Q: What surface does the binder cover?

A: A mostly helical patch, hydrophobic with charged edges, on a DnaB-like helicase N-terminal domain-containing protein from Pseudomonas. The binder is a nanobody. Both its structures and its binding outcomes are computed, not measured.

Q: The target sequence is MSLLDLVPPHSIEVEQGVIGGLLLDNSAWDLVADMLSAGDFFRRDHRMIYQAIEKLAARGSPIDVVTVFECLDEPDEAGGVG

The starting nanobody is QVQLQESGGGLEQAGDSLRLSCAASGLTDSDYDAGWFRQAPGKEREFVAYIMASGGLTYYTNSVKGRFTISRDNAKNTVYLQMNSLKPEDTAVYYCARRRGVARVRRPSAYDYWGQGTQVTVSS

Predicted structure:
Amino acid sequence: MSLLDLVPPHSIEVEQGVIGGLLLDNSAWDLVADMLSAGDFFRRDHRMIYQAIEKLAARGSPIDVVTVFECLDEPDEAGGVG
Amino acid sequence: QVQLQESGGGLEQAGDSLRLSCAASGLTDSDYDAGWFRQAPGKEREFVAYIMASGGLTYYTNSVKGRFTISRDNAKNTVYLQMNSLKPEDTAVYYCARRRGVARVRRPSAYDYWGQGTQVTVSS
């Protein structure tokens, strides 16, 4: 399935495929990041996962199920010191 | 009123397979994730598996990876746990649970709704 056929995602299954592909092959991030933003995902849970992937990629961290869910467990305001 | 019903538990021998089901009623939308937890006698309830509301992303505790598979059927509002290569250590009451959001999926306190549990017993 061509990634060009998936932009923007039209279904939950397509969104699953994009996320799954990124988890299996982190090098796909270079291509996907140019085509999609979190706002292109229909489901909120997929948007949150994609945002975690964005954070991991920006850090140079591995992107897999474990690191994504660890990222989602992080305090959102770690840099927002009171 | 949300109700979750587990079914499919039973007595198995080591190496056998078993499939658990969890039917949900009363959920207001399809935006609830699901988890399976288990509790052996004298132990705390522990995380087993998680599946996103969309059904695409799953997460497993290390001791069940490669043996257990969580899945869901949104048309039936049902979540499954396929348990292959069962071990005596898998003996526990298994609970399904539902929640919103994707943070802290391994923590029981993050889940809003729980079933009453189904017993799985694995003899050596």
């Amino acid at each position: 399935m061509s990634l060009l056929d998936l932009v923007p995602p039209h279904s939950i299954e397509v969104e699953q495929g994009v996320i799954g592909g990124l988890l299996l092959d982190n090098s796909a991030w270079d291509l996907v990041a140019d085509m999609l933003s979190a706002g292109d995902f229909f489901r909120r849970d997929h948007r949150m996962i994609y945002q975690a992937i964005e954070k991991l990629a920006a850090r140079g961290s591995p992107i897999d199920v474990v690191t994504v869910f660890e990222c989602l467990d992080e305090p959102d305001e770690a840099g927002g010191v009171g | 009123q949300v109700q979750l019903q587990e079914s499919g538990g039973g007595l198995e021998q080591a190496g056998d397979s078993l499939r658990l089901s969890c039917a949900a009623s009363g959920l207001t939308d399809s935006d609830y994730d699901a988890g399976w937890f288990r509790q052996a006698p004298g132990k705390e309830r522990e995380f087993v598996a998680y599946i996103m509301a969309s059904g695409g992303l799953t997460y497993y505790t290390n001791s069940v990876k490669g043996r257990f598979t969580i899945s869901r059927d949104n048309a039936k509002n049902t979540v499954y746990l396929q348990m292959n290569s069962l071990k005596p250590e898998d003996t526990a009451v298994y609970y399904c649970a539902r929640r919103r959001g994707v943070a802290r999926v391994r923590r029981p306190s993050a889940y809003d709704y729980w079933g009453q549990g189904t017993q799985v017993t694995v003899s050596s």

How are residues numbered?

A: Sequentially along each chain, not by an antibody scheme. Every swap is in the binder and is compared with the parent, the best design so far.

Q: What does L57V+Y59F do?

A: It brings a large predicted loss. In CDR2, Leu57 lies against target Ile49 and Phe69, and Tyr59 against target Val65, Val66 and Phe69. One side chain shortens and the other loses its hydroxyl, but no reliable pose emerges to show which matters.

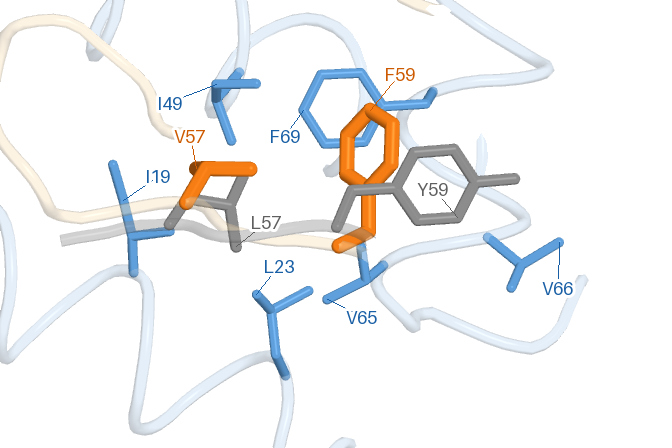
L57V+Y59F overlaid on the parent's pose near target Ile49, Val66 and Phe69, with old side chains gray, new ones orange and target residues blue. Here and below, any dashes link polar atoms that lie close in one sampled model; the text follows the consensus of the predictions, so the two can differ.

Q: And L57F alone?

A: Computed binding drops sharply, and the pose is uncertain. Phenylalanine is still hydrophobic, so the space by target Ile49 and Phe69 probably suits leucine's shape better than a rigid ring.

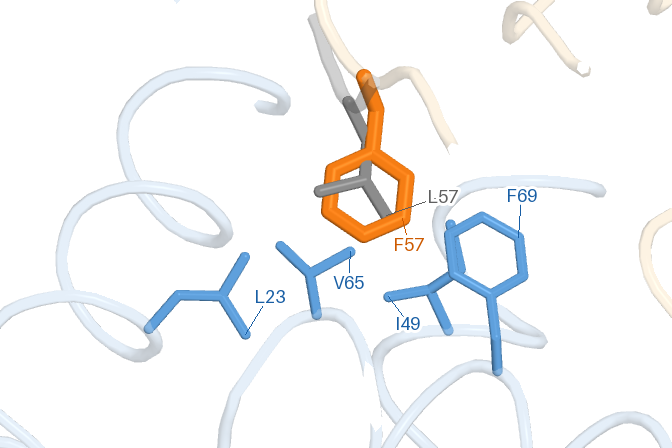
L57F beside target Leu23, Ile49 and Phe69.

Q: What about R104W+V105A in CDR3?

A: It is predicted to bind worse, with no dependable pose. The parent's Arg104 backbone hydrogen-bonds to target Asp73, and Val105 rests on target Phe69. Alanine offers that ring less surface, though the bulky tryptophan could also be responsible.

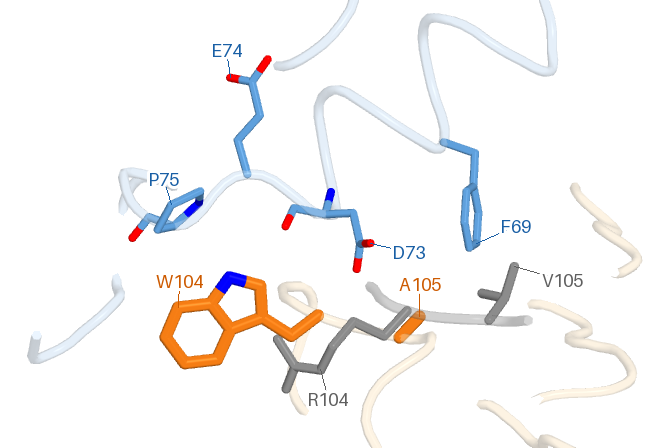
R104W+V105A near target Phe69 and Asp73.

Q: How does D31E+Y59L fare?

A: It scores far below the parent. Asp31 in CDR1 forms a salt bridge with target Arg43; glutamate keeps the charge but reaches further. Leucine removes Tyr59's ring from the hydrophobic patch. Without a settled pose, either could be the cause.

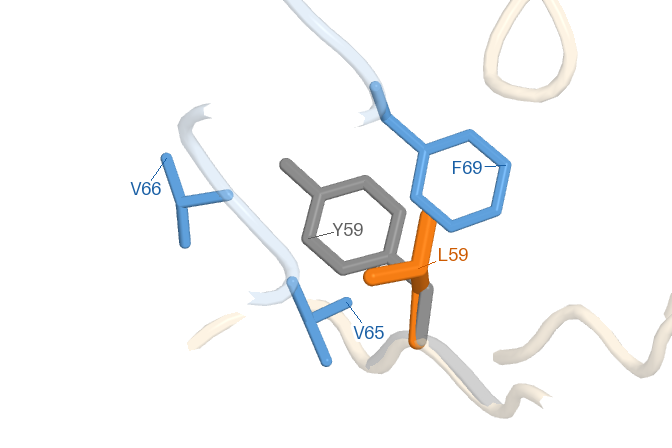
Y59L overlaid on the parent's pose by target Val65, Val66 and Phe69.

Q: M52K+S54N?

A: The modelled interaction gets much weaker, leaving no clear pose. Met52 packs against target Asp45 and Ile49, while Ser54 hydrogen-bonds to target His46 and, through its backbone, Gln16. Lysine's charge may sit poorly against Ile49, but its effect cannot be separated from asparagine's.

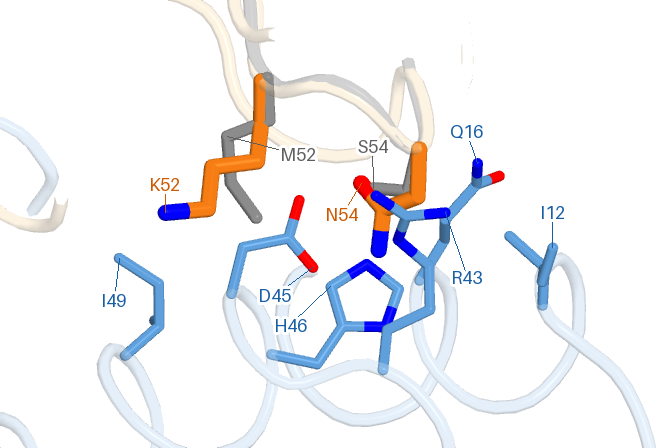
M52K+S54N overlaid on the parent's pose near target Gln16, Asp45, His46 and Ile49.

Q: What happens with G55F+A103Y?

A: Computed binding goes up, making this the parent. Both small residues only grazed the target. Now Phe55 in CDR2 covers target Gln16 and Ile19, while Tyr103 in CDR3 meets target Met48 and Leu72 and hydrogen-bonds to Asp76 and the Glu74 backbone. Nearby, binder Val102 reaches target Phe69 and Arg104 gains a backbone hydrogen bond with target Leu72, although Leu57 and Tyr59 each lose a contact. The added packing plausibly helps, but this design cannot apportion the credit.

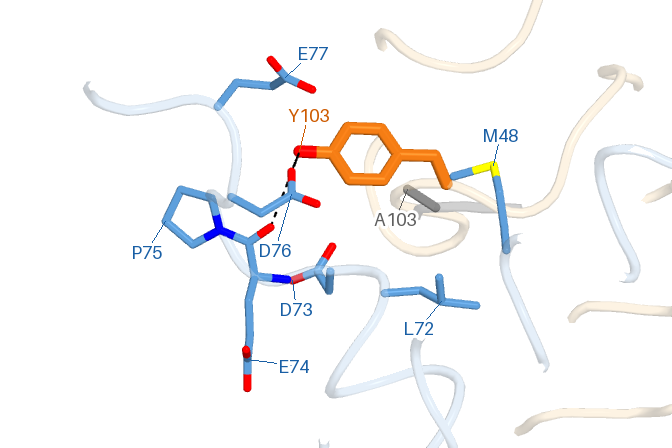
A103Y among target Met48, Leu72, Glu74 and Asp76.

Q: What does R104G do?

A: The predicted loss is large, and the pose becomes unreliable. Arg104 packs against target Asp73 and hydrogen-bonds to the backbones of Leu72 and Asp73. Glycine removes a positive side chain beside an acidic residue and may loosen this version of the loop.

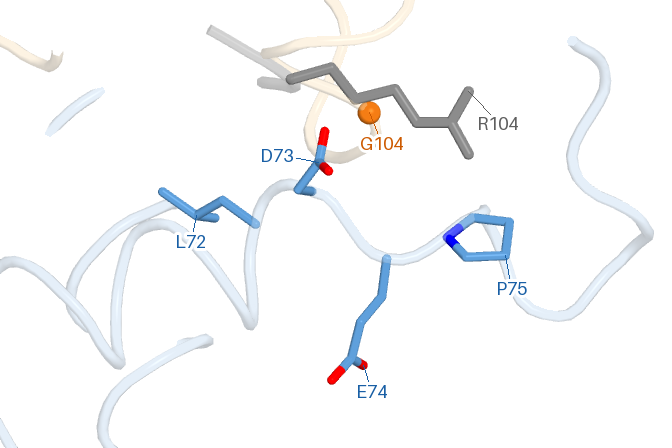
R104G beside target Leu72 and Asp73.

Q: And Y50T in CDR2?

A: It is predicted to bind much worse, with no trustworthy pose. Tyr50 sets its ring against target Phe69, which threonine is probably too short to reach.

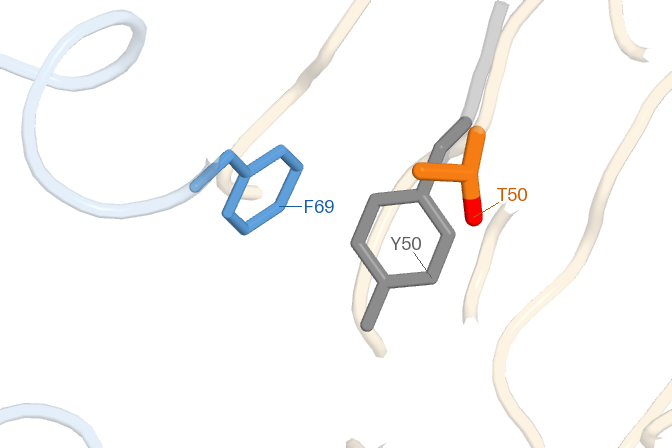
Y50T and target Phe69.

Q: How about Y50V?

A: This also scores far below the parent and finds no clear pose. A small hydrophobic residue fails to replace Tyr50 just as a small polar one does, suggesting that size or aromatic character matters against target Phe69.

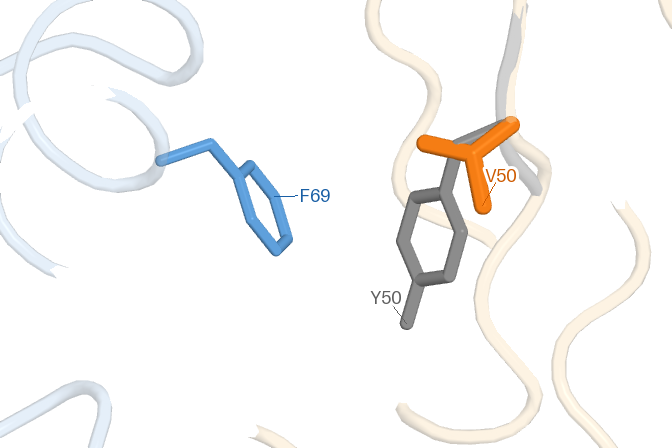
Y50V overlaid on the parent's pose beside target Phe69.

Q: S54Q?

A: The modelled interaction gets stronger, and the swap is carried forward. Ser54's backbone hydrogen bond to target Gln16 disappears, and Gln54 only brushes target Gln16 and Arg43. Binder Met52 trades target Asp45 for Phe69, a more natural hydrophobic partner, but the contacts do not clearly explain the gain.

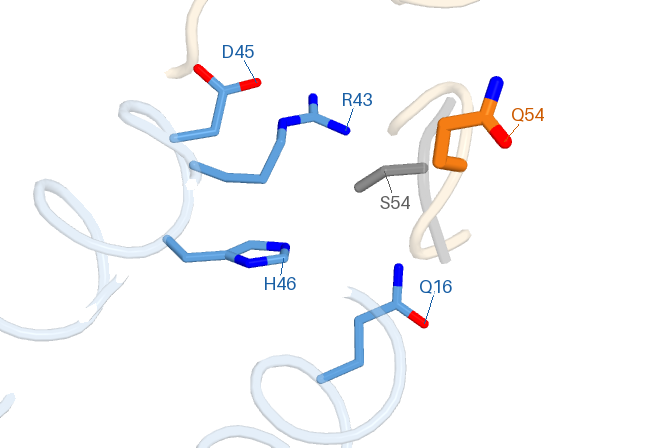
S54Q near target Gln16 and Arg43.

Q: What comes of R104G+P108V?

A: Computed binding falls steeply, and the pose shifts. Gly104 makes backbone hydrogen bonds with target Leu72 and Glu74, but the packing on Asp73 goes. Position 108 has no lasting contact either way. Binder Asp33 and Gln54 find new polar partners, while Asp31 loses its salt bridge to target Arg43 and Phe55 leaves target Gln16.

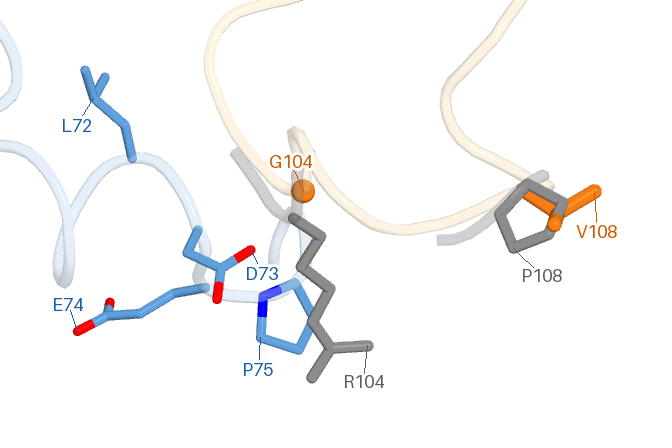
R104G+P108V, with the old binder overlaid on the new pose, near target Leu72, Asp73 and Glu74.

Q: And Y50W+F55D?

A: A large predicted loss follows, with no settled pose. Tryptophan enlarges the ring facing target Phe69, and aspartate puts a charge where Phe55 covers target Gln16 and Ile19. Crowding or lost hydrophobic packing could account for it.

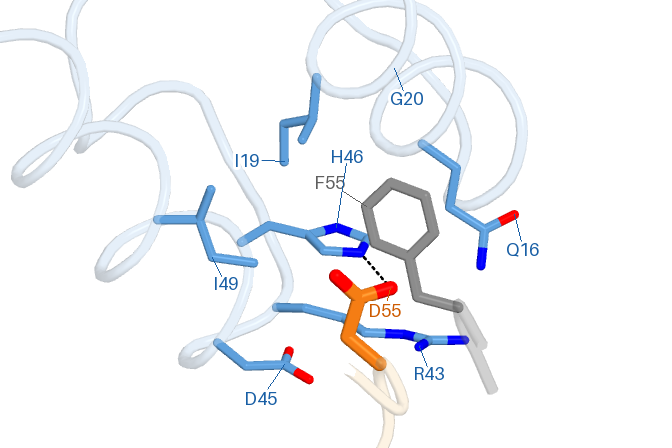
F55D near target Gln16 and Ile19.

Q: What does D33S+R104G+A110R do?

A: It scores above the parent and takes its place. Ser33 in CDR1 removes a negative charge close to target Asp45. Gly104 gives up packing on target Asp73 but keeps the backbone hydrogen bond with Leu72, and binder Arg107 gains one to the Asp73 backbone. Position 110 makes no lasting contact before or after. A more positive binder may suit this acidic region. Since R104G accompanies two earlier losses, its effect seems to depend on the other swaps.

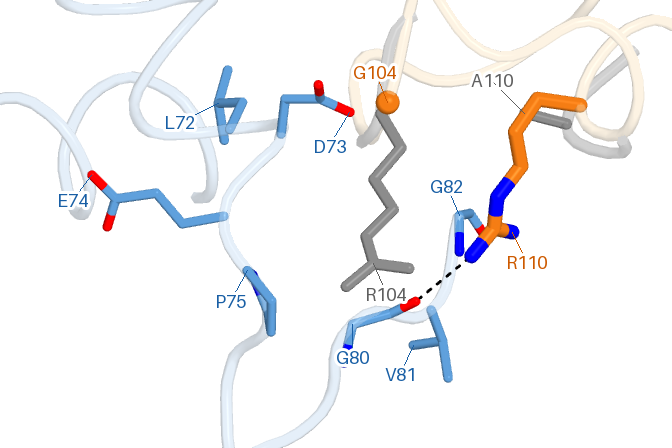
R104G+A110R near target Leu72, Asp73 and Glu74.

Q: How does G101M+V102I compare?

A: It is predicted to bind far worse, and its pose is uncertain. In CDR3, Gly101 skims target Asp45, while Val102 nestles among target Asp45, Met48, Ile49, Phe69 and Leu72. Both swaps add bulk where there may be little room.

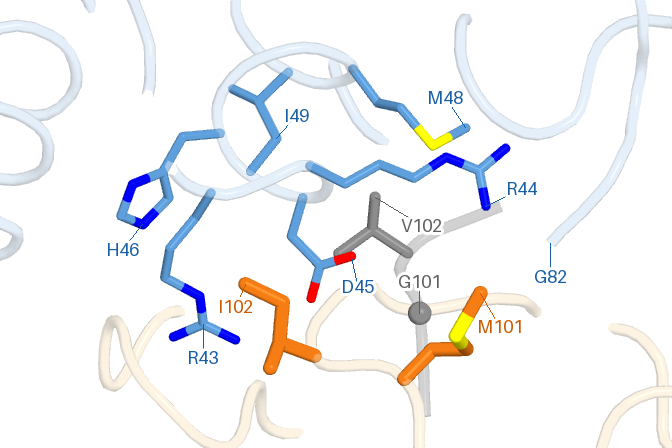
G101M+V102I overlaid on the parent's pose near target Asp45, Met48 and Ile49.

Q: What about G104A?

A: The modelled interaction weakens greatly. The pose moves, and Ala104 loses the backbone hydrogen bond with target Leu72. Arginine makes that bond in earlier parents, so size alone is an unlikely explanation; this version of the loop may need glycine's flexibility.

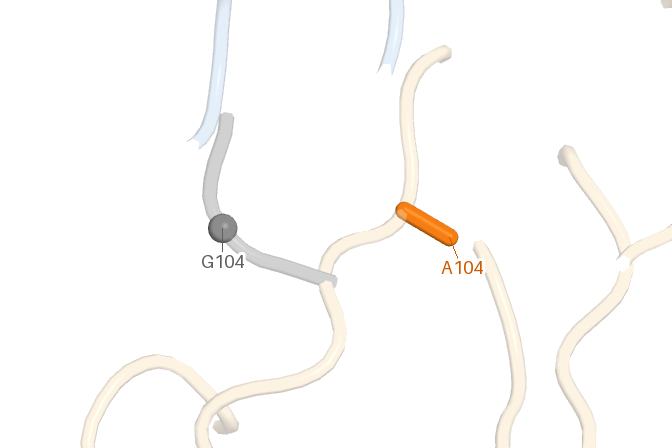
G104A, with the old binder overlaid on the new pose and no target residue close enough to draw.

Q: G101T?

A: Computed binding goes down a long way, with no dependable pose. Gly101 hardly contacts target Asp45, so a side chain here may crowd the target or distort the loop beside binder Val102.

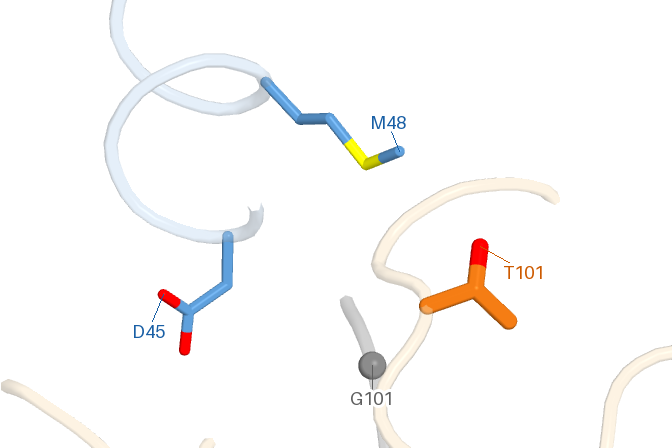
G101T near target Asp45 and Met48.

Q: And F55Y+Y59D+R106L?

A: It scores far below the parent, without a reliable pose. Tyr55 adds a hydroxyl by target Gln16 and Ile19. Asp59 replaces a ring lying on target Val66, Phe69 and Glu70 with a charge that Glu70 could repel. In CDR3, Leu106 cannot keep Arg106's salt bridge to target Asp73. Any of these could contribute.

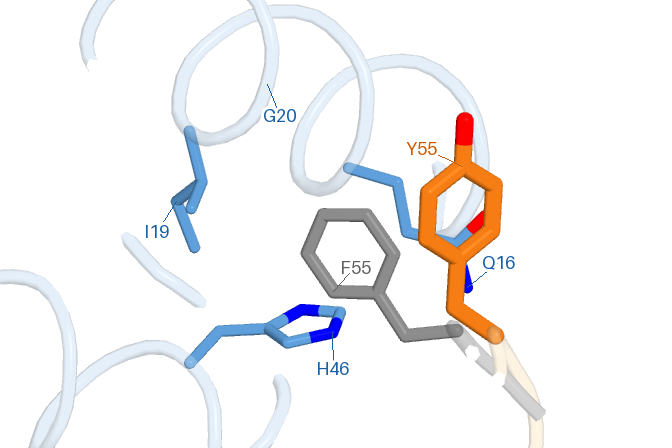
F55Y overlaid on the parent's pose by target Gln16 and Ile19.

Q: What does Y103A do?

A: Predicted binding is about level, and the parent stays. Tyr103 now packs only against target Leu72, while alanine lightly touches Leu72 and Met48. The ring seems dispensable here, hinting that Phe55 matters more in the earlier paired gain.

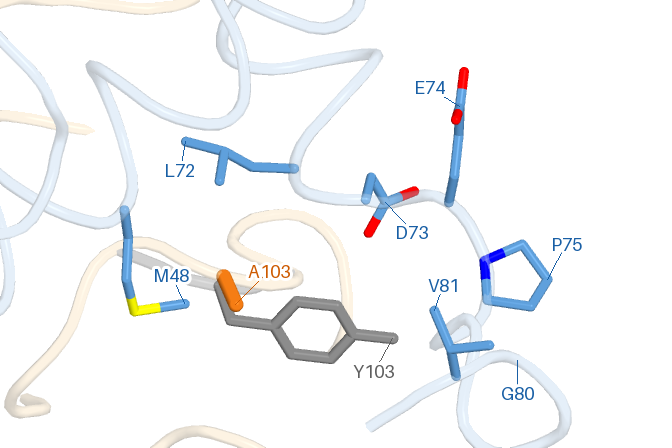
Y103A near target Met48 and Leu72.

Q: How about F55L+Y103K+R110P?

A: The result is a large predicted loss and no clear pose. Leu55 offers target Gln16 and Ile19 less surface, Lys103 brings a charge beside target Leu72, and Pro110 removes a charge and constrains CDR3 away from direct contact. Their effects cannot be separated.

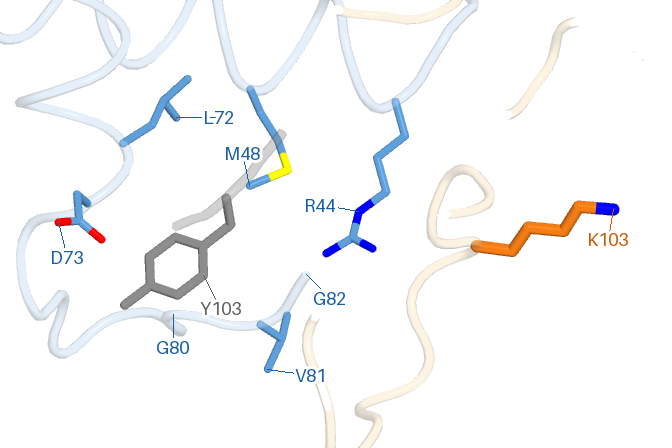
Y103K overlaid on the parent's pose near target Met48, Leu72 and Asp73.

Q: Which design is best overall?

A: The one carrying D33S+S54Q+G55F+A103Y+R104G+A110R. It is predicted to bind far better than the start, with a confidently modelled interface.

Its sequence is QVQLQESGGGLEQAGDSLRLSCAASGLTDSDYSAGWFRQAPGKEREFVAYIMAQFGLTYYTNSVKGRFTISRDNAKNTVYLQMNSLKPEDTAVYYCARRRGVYGVRRPSRYDYWGQGTQVTVSS

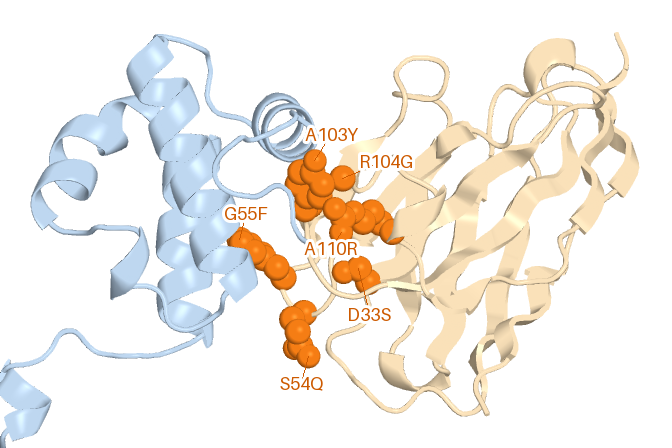
The final complex, with the target pale blue, the binder pale orange and side chains that differ from the start as orange spheres.

Q: What does this target want from a binder?

A: The predictions favor hydrophobic cover around target Phe69, from aromatic Tyr50 and Tyr59 and aliphatic Leu57, Val102 and Val105. Binder Met52 covers target Ile49, and Phe55 extends the interface to target Gln16 and Ile19. At the edges, binder Asp31 pairs with target Arg43, and binder Arg106 and Arg107 with target Asp73. Several of these positions change only in combination or not at all, so their individual importance is inferred.

In the binder, the predictions also favor glutamine at 54 and glycine at 101, while 103 accepts tyrosine or alanine. Gly104, whose backbone bonds to target Leu72, is favored only alongside Ser33 and Arg110. They argue against small residues at 50, phenylalanine at 57, threonine at 101, alanine at 104 and, less certainly, new charges on the hydrophobic patch.